# Substitutions in a minibinder against a CdiI immunity protein

The target is a CdiI immunity protein domain-containing protein from the Terrabacteria group.

Target sequence: MHGIIDIEATIAGADSEFPALFQLFGGYFHQDWHEDYATTRDAASAFVREAPPDGVRAAVRELDQLLDMRLDEATLSRLLREGFDCNYVPQVDELTNHDWLVQLRQLLMPGART

Starting binder sequence: MDEEEEKLEAKIIDILREMGLSPGSIRQILEFIRSSKIRRKQLRVVMRQIRENPESGMELLRWWLPKVVEQYERRVRRRREEEEE

Folding the sequences together gives this model.
């Protein structure tokens, strides 16, 4: 095991360790998400508008926890795809997974202050 | 299925009825949830939240179920459109 982080356990238990992110990605970045949202900004804005305020605050905290793990891009890609079933691939917009998660955090912050 | 899961399923059925869904659609949506590892995990998140804070957990359930219904109905509609090609 690498330190206290077990990446395989994190992927398998993403819903337990990151419950708010699990619901965000499942609800707004599912396999058909483009039918509802033209851009990831639109999806994030809908989440801030629609989700319980506690859920938006939790998602921001969980993004901070995830980013603090400092996972490499290959591991982030696995976690997003296999752990969260996230169907957005940041590379289509010339973003790394890390940069997209930072961008997502910034988009959620206005809702987290309420 | 244990007692906690049965109670949650009853709450789900009640909410789906409030949304105007038929008994047939409700059965199909329950199967849509049960047949997916991801949706079962989403349900588990809701169940844990209800356990920790019932009011907040019910708010989460009422937000989540319409998202599930929307995804289900879109999948059914897409399948029908593909069969017509």
């Amino acid at each position: 095991m690498h330190g206290i982080i077990d990446i395989e356990a994190t992927i398998a238990g993403a819903d337990s360790e990151f419950p708010a992110l699990f619901q965000l990605f499942g609800g707004y970045f599912h396999q058909d998400w483009h039918e509802d949202y033209a851009t990831t900004r639109d999806a994030a804005s809908a989440f801030v508008r629609e989700a319980p305020p506690d859920g938006v605050r939790a998602a921001v905290r969980e993004l901070d926890q995830l980013l603090d793990m400092r996972l490499d891009e290959a591991t982030l890609s696995r976690l997003l795809r296999e752990g969260f079933d996230c169907n957005y691939v940041p590379q289509v917009d010339e973003l790394t997974n890390h940069d997209w998660l930072v961008q997502l955090r910034q988009l959620l912050m206005p809702g987290a202050r309420t | 299925m244990d007692e906690e899961e049965e109670k949650l399923e009853a709450k789900i059925i009640d909410i789906l009825r409030e949304m105007g869904l038929s008994p047939g659609s409700i059965r199909q949506i329950l199967e849509f949830i049960r047949s997916s590892k991801i949706r079962r995990k989403q349900l588990r998140v809701v169940m844990r939240q209800i356990r920790e804070n019932p009011e907040s957990g019910m708010e989460l359930l009422r937000w989540w179920l319409p998202k599930v219904v929307e995804q289900y109905e879109r999948r059914v509609r897409r399948r029908r459109e593909e069969e017509e090609e």

All structures here are predicted, and binding outcomes come from scoring their interfaces, not from measurement.

1. Val45Ile alters a residue in binder helix 3 that rests against target Asp15, Pro19 and Gln23. The mutant scores above the starting design and becomes the template, the design on which further substitutions are made. Ile45 keeps those contacts and reaches target Phe22. The extra nonpolar packing probably outweighs the loss of binder Lys41's hydrogen bond to the target Ala12 backbone and binder Arg48's bonds to Asp15.

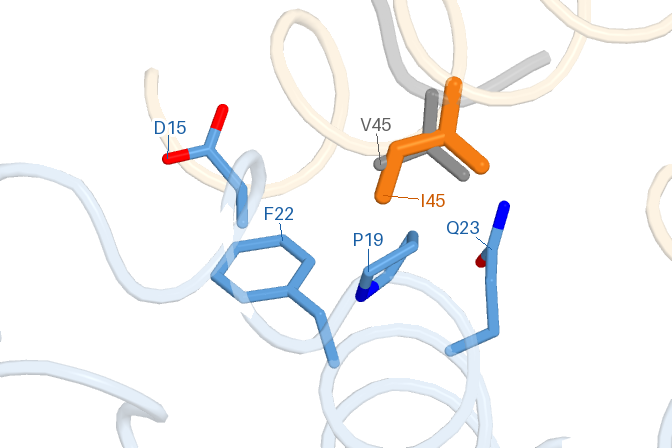
Val45Ile with target Asp15, Pro19, Phe22 and Gln23; the old side chain is gray, the new one orange and target residues blue. Each close-up shows one of several predicted models, with close polar atoms joined by dashes; a bond that most other predictions lack is treated as absent in the text.

2. Glu59Tyr puts an aromatic ring in binder helix 4, where the glutamate lies against target Pro52. Predicted affinity is much lower. The tyrosine only grazes Pro52, while binder Lys41 regains its hydrogen bond to target Ala12. The ring may fit poorly, but these small changes do not explain so large a drop.

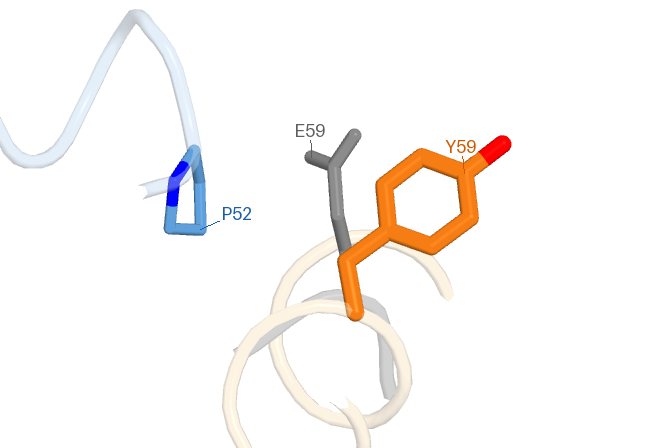
Glu59Tyr beside target Pro52.

3. Ile38Met replaces a helix 3 side chain that touches target Phe22 and Asp85. The mutant scores about level with the template, which keeps Ile38. Methionine meets the same partners, suggesting that branching is unnecessary here. The hydrogen bond from binder Lys41 to target Ala12 also reappears.

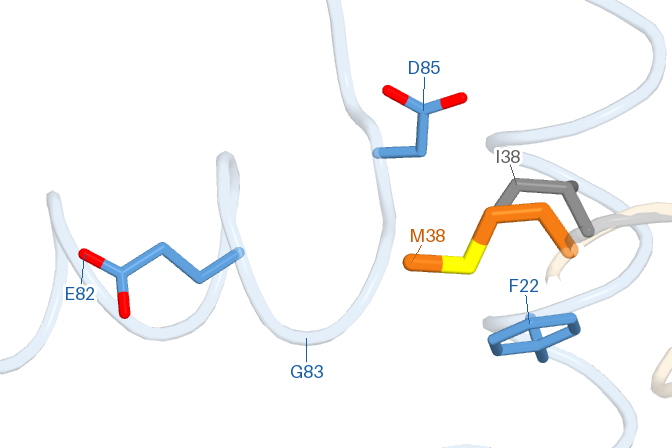
Ile38Met with target Phe22, Glu82, Gly83 and Asp85.

4. Trp63Gln changes a helix 4 residue that sits among target Gln23, Tyr28, Phe47, Glu50, Ala51 and Pro52 and hydrogen-bonds to Tyr28. The modelled interaction gets much weaker. Glutamine still bonds to Tyr28 but packs only against Glu50, so the broad surface of the indole ring is probably what matters.

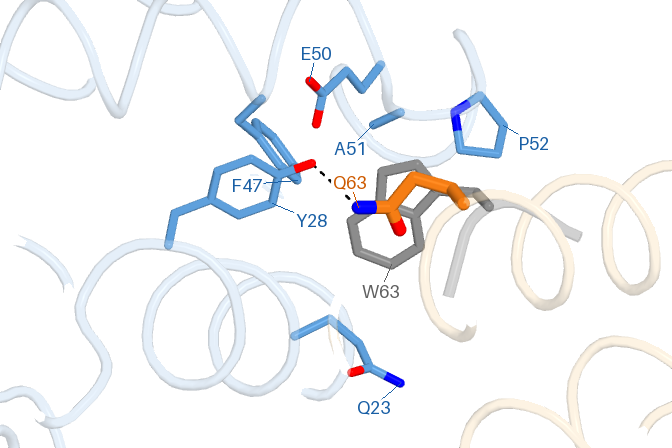
Trp63Gln among target Gln23, Tyr28, Phe47, Glu50, Ala51 and Pro52.

5. Leu60Gln exchanges a helix 4 leucine that just brushes target Pro52. The substitution is predicted to be advantageous and joins Ile45 in the template. Gln60 settles against Pro52, perhaps because its longer, unbranched chain can reach the proline ring while leaving the amide in water.

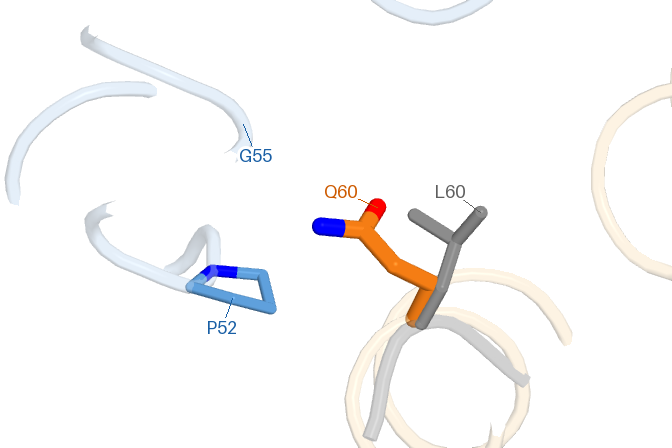
Leu60Gln with target Pro52 and Gly55.

6. Ile38Arg introduces a positive charge where isoleucine contacts target Phe22 and Asp85. Predicted affinity is essentially unchanged, and Ile38 stays. Arginine keeps both contacts, forms a salt bridge with Asp85 and reaches target Gly26, hydrogen-bonding to its backbone. Binder Gln42 also gains a hydrogen bond to target Gln23. The cost of desolvating and ordering arginine may cancel these gains.

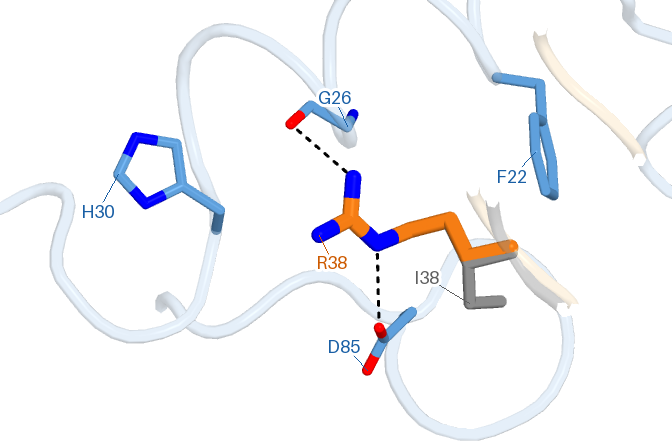
Ile38Arg with target Phe22, Gly26, His30 and Asp85.

7. Lys67Leu replaces a helix 4 lysine that lies against target Tyr28, hydrogen-bonds to Tyr37 and forms a salt bridge with Glu50. The change is predicted to be tolerated, but is not carried forward. Leucine retains only the Tyr28 contact, which suggests that nonpolar packing can suffice here.

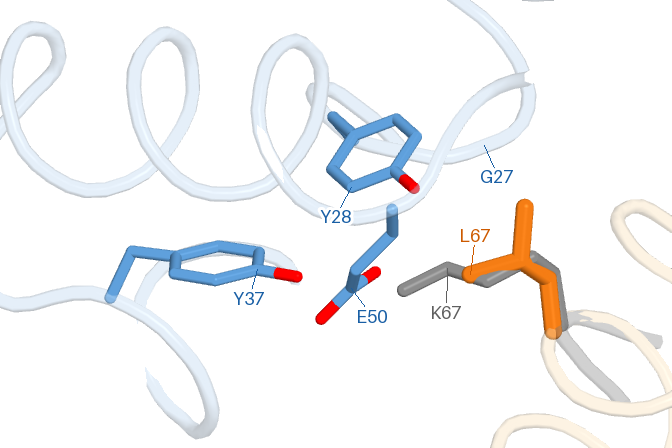
Lys67Leu with target Gly27, Tyr28, Tyr37 and Glu50.

8. Glu82Pro falls near the binder's C terminus, where the glutamate has no lasting contact with the target. The mutant scores on a par with the template and is not adopted. Proline finds no partner either, and any disturbance this late in helix 4 probably spares the interface.

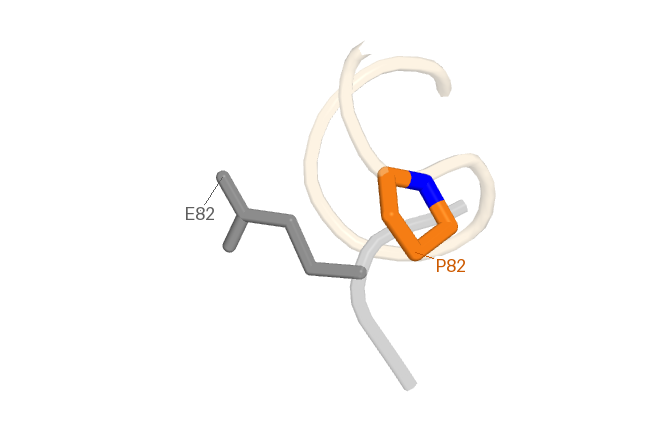
Glu82Pro, with no target residue near enough to draw.

9. Lys67Pro places proline within helix 4, at the lysine that meets target Tyr28, Tyr37 and Glu50. This mutant scores far below the template. It cannot be placed reliably on the target, so its contacts are unknown. Proline lacks a backbone amide hydrogen and probably disrupts the helix that also carries binder Trp63.

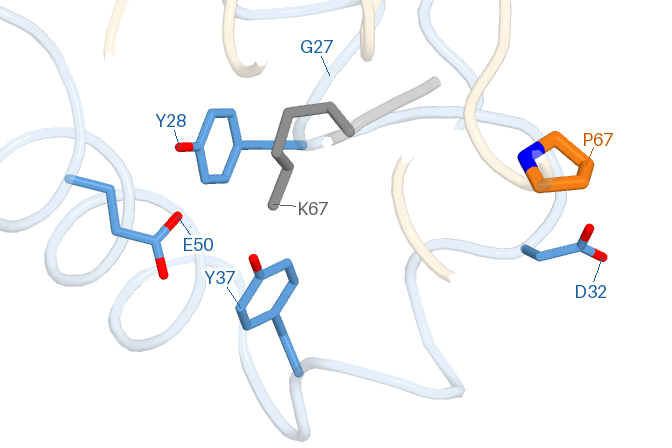
Lys67Pro laid onto the template's pose, with target Gly27, Tyr28, Asp32, Tyr37 and Glu50.

10. Lys37Glu reverses the charge of a helix 3 residue with no consistent target partner. The modelled interaction holds steady, and the template keeps Lys37. Glutamate does not engage the target either, which likely explains why the charge matters little.

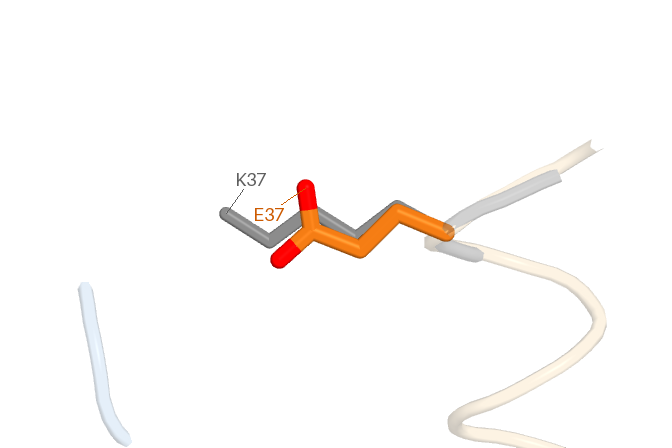
Lys37Glu, with no target residue within drawing distance.

11. Glu59Trp swaps the glutamate lying against target Pro52 for the largest aromatic side chain. Predicted affinity is lower. Tryptophan touches target Pro52 and Pro53, but binder Gln60 loses its own Pro52 contact. Together with the tyrosine mutant, this suggests that bulky rings suit this spot poorly, or that the glutamate's charge is useful.

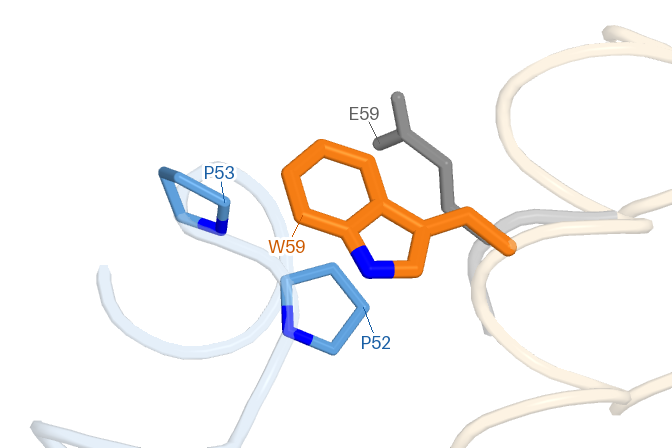
Glu59Trp beside target Pro52 and Pro53.

12. Lys67Val shortens the side chain that reaches target Tyr28, Tyr37 and Glu50. The modelled interaction gets weaker. Valine touches target Gly27 and Tyr28 without the lysine's polar bonds, and binder Arg74 loses its salt bridge to target Glu35. Leucine also gives up the lysine's bonds yet is tolerated, so a likelier cause is that β-branched valine suits a helix less well.

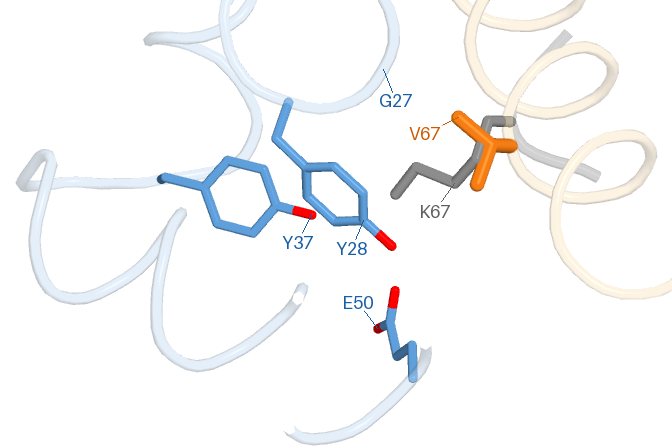
Lys67Val with target Gly27, Tyr28, Tyr37 and Glu50.

13. Ile45Arg brings a long, charged side chain to where isoleucine nestles against target Asp15, Pro19, Phe22 and Gln23. The substitution is predicted to be severely damaging. No dependable binding arrangement emerges. Even with Asp15 nearby, arginine is probably too large and polar for the surface formed by Pro19 and Phe22.

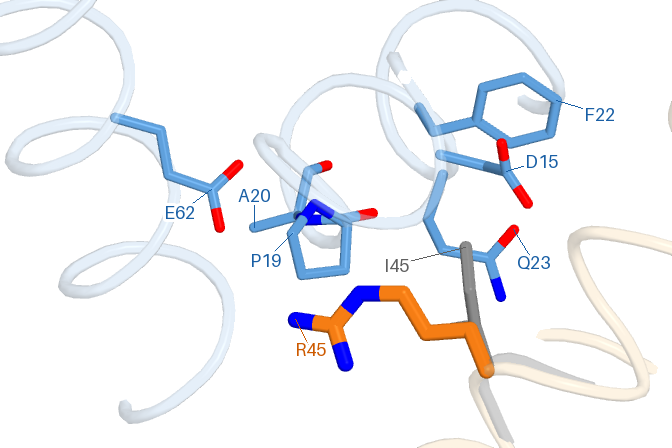
Ile45Arg laid onto the template's pose, with target Asp15, Pro19, Ala20, Phe22, Gln23 and Glu62.

14. Lys41Asn alters a helix 3 lysine that leans on target Asp15 and Phe22 and forms a salt bridge with Asp15. The mutant scores below the template. Asparagine touches both residues and hydrogen-bonds to Asp15, but a neutral bond appears to be an incomplete replacement for the charge pair.

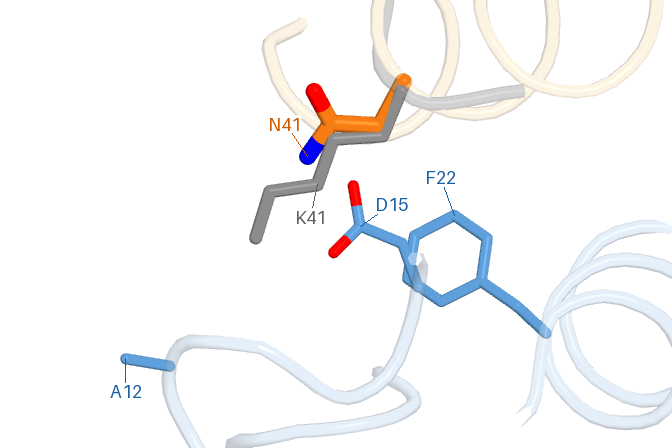
Lys41Asn with target Ala12, Asp15 and Phe22.

15. Trp63Met puts a flexible nonpolar chain in place of the ring that contacts target Gln23, Tyr28, Phe47, Glu50, Ala51 and Pro52. Predicted affinity is far lower. Methionine reaches only Tyr28, Glu50 and Ala51, with no hydrogen bond, and binder Gln71 loses its hold on target Gly26 and His30. As with glutamine, the smaller side chain seems unable to fill the site.

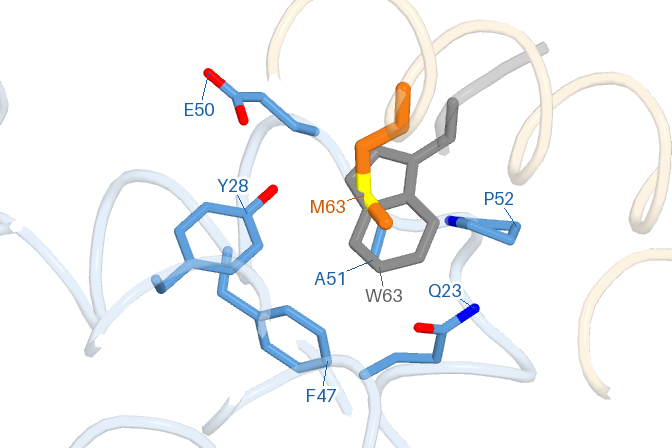
Trp63Met among target Gln23, Tyr28, Phe47, Glu50, Ala51 and Pro52.

16. Arg75Asn changes a helix 4 arginine that only skims target Gln31 in the template. Predicted affinity stays about the same, and Arg75 is retained. Asparagine makes no stable contact, while binder Lys67 picks up one with target Gly27. The arginine's glancing touch probably contributes little.

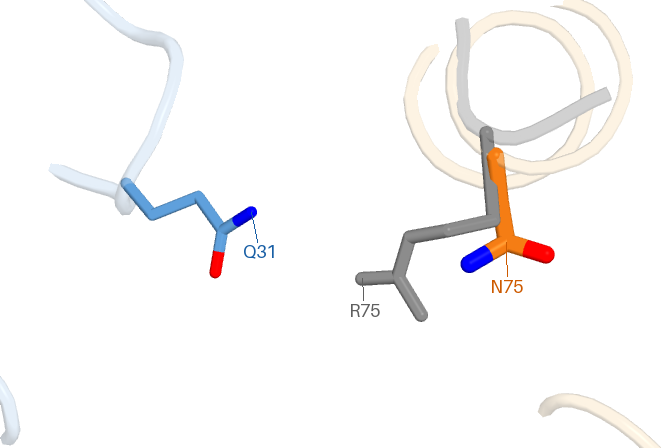
Arg75Asn near target Gln31.

17. Lys41Trp sets an indole ring where lysine pairs with target Asp15 and touches Phe22. The modelled interaction becomes far weaker. The binder's position on the target is uncertain, so no new contacts can be assigned. Crowding may add to the cost of losing the salt bridge.

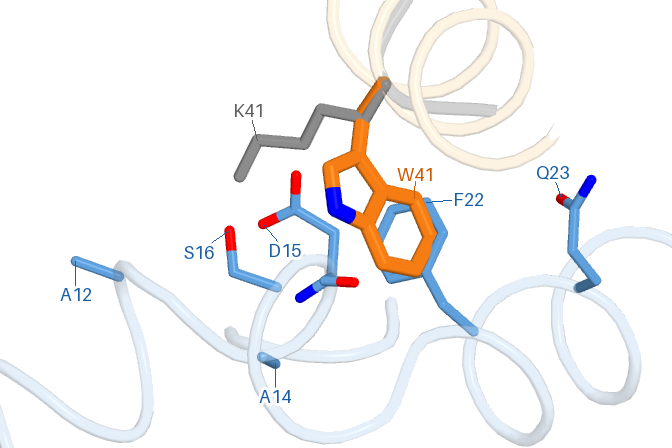
Lys41Trp laid onto the template's pose, with target Ala12, Ala14, Asp15, Ser16, Phe22 and Gln23.

18. Lys41Ile puts a branched hydrocarbon in place of the same lysine, next to target Asp15 and Phe22. This is predicted to be damaging. Isoleucine contacts both but cannot form the salt bridge, and binder Ile45 loses touch with Asp15. All three replacements remove the positive charge, making that the likely common cause.

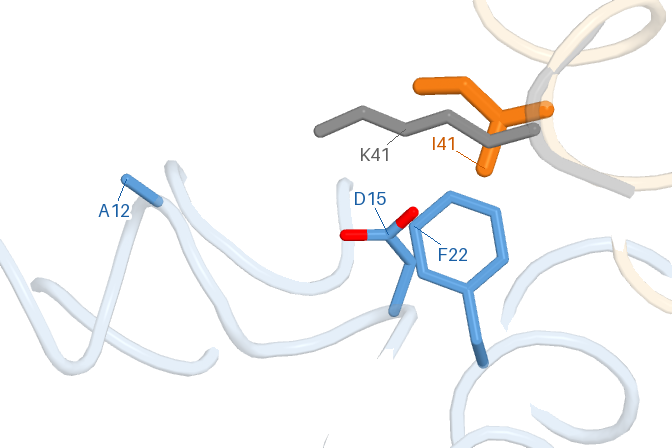
Lys41Ile with target Ala12, Asp15 and Phe22.

19. Gln71Ala trims a helix 4 residue that hydrogen-bonds to the backbone of target Gly26 and rests on His30. The mutant scores roughly level with the template, which keeps Gln71. Alanine loses both contacts, and binder Lys67 and Arg74 lose salt bridges to target Glu50 and Glu35, respectively. New packing of Lys67 on target Gly27 and of Arg74 on His30 may compensate.

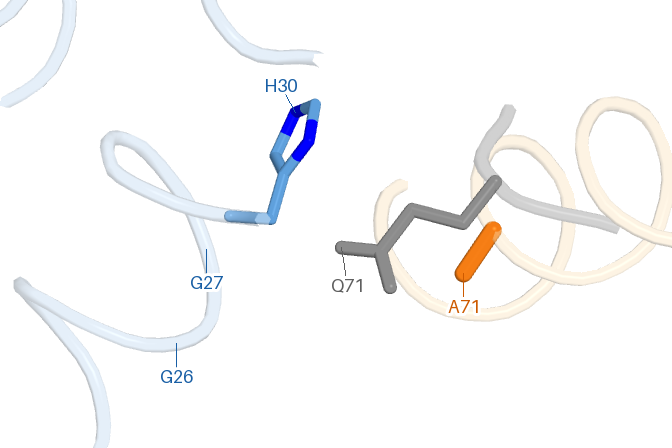
Gln71Ala with target Gly26, Gly27 and His30.

The best design carries Val45Ile and Leu60Gln. It scores far above the starting binder, and its interface is predicted with confidence.

Final binder sequence: MDEEEEKLEAKIIDILREMGLSPGSIRQILEFIRSSKIRRKQLRIVMRQIRENPESGMEQLRWWLPKVVEQYERRVRRRREEEEE

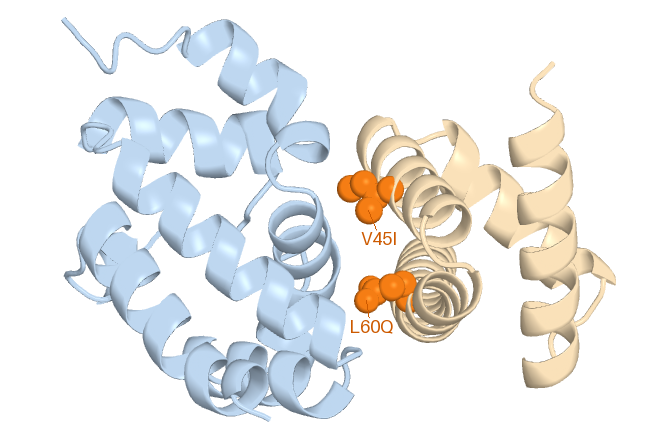
The final complex, with the target pale blue, the binder pale orange and the side chains from Val45Ile and Leu60Gln as orange spheres.

Against this target, the predictions favor close packing from two binder helices. On helix 4, position 63 needs the broad ring of tryptophan to span the target site around Tyr28, Phe47 and Pro52. Beside target Pro52, glutamine is preferred to leucine at binder position 60, and glutamate to large aromatics at 59. Position 67 accepts lysine or leucine, both good helix formers that pack against target Tyr28. On helix 3, the preference is for isoleucine at 45, against target Pro19 and Phe22, and for positively charged lysine at 41, paired with target Asp15.

Binder Arg74, Arg77 and Arg78 form modelled salt bridges with the target's acidic patch of Asp32, Glu35 and Asp36, although no mutant tests them directly. Binder positions 37, 38, 71, 75 and 82 tolerate the substitutions tried, and extra polar bonds at 38 bring no predicted gain. The predictions argue against shrinking Trp63, neutralizing Lys41, or placing arginine at 45, a bulky ring at 59, or valine or proline at 67.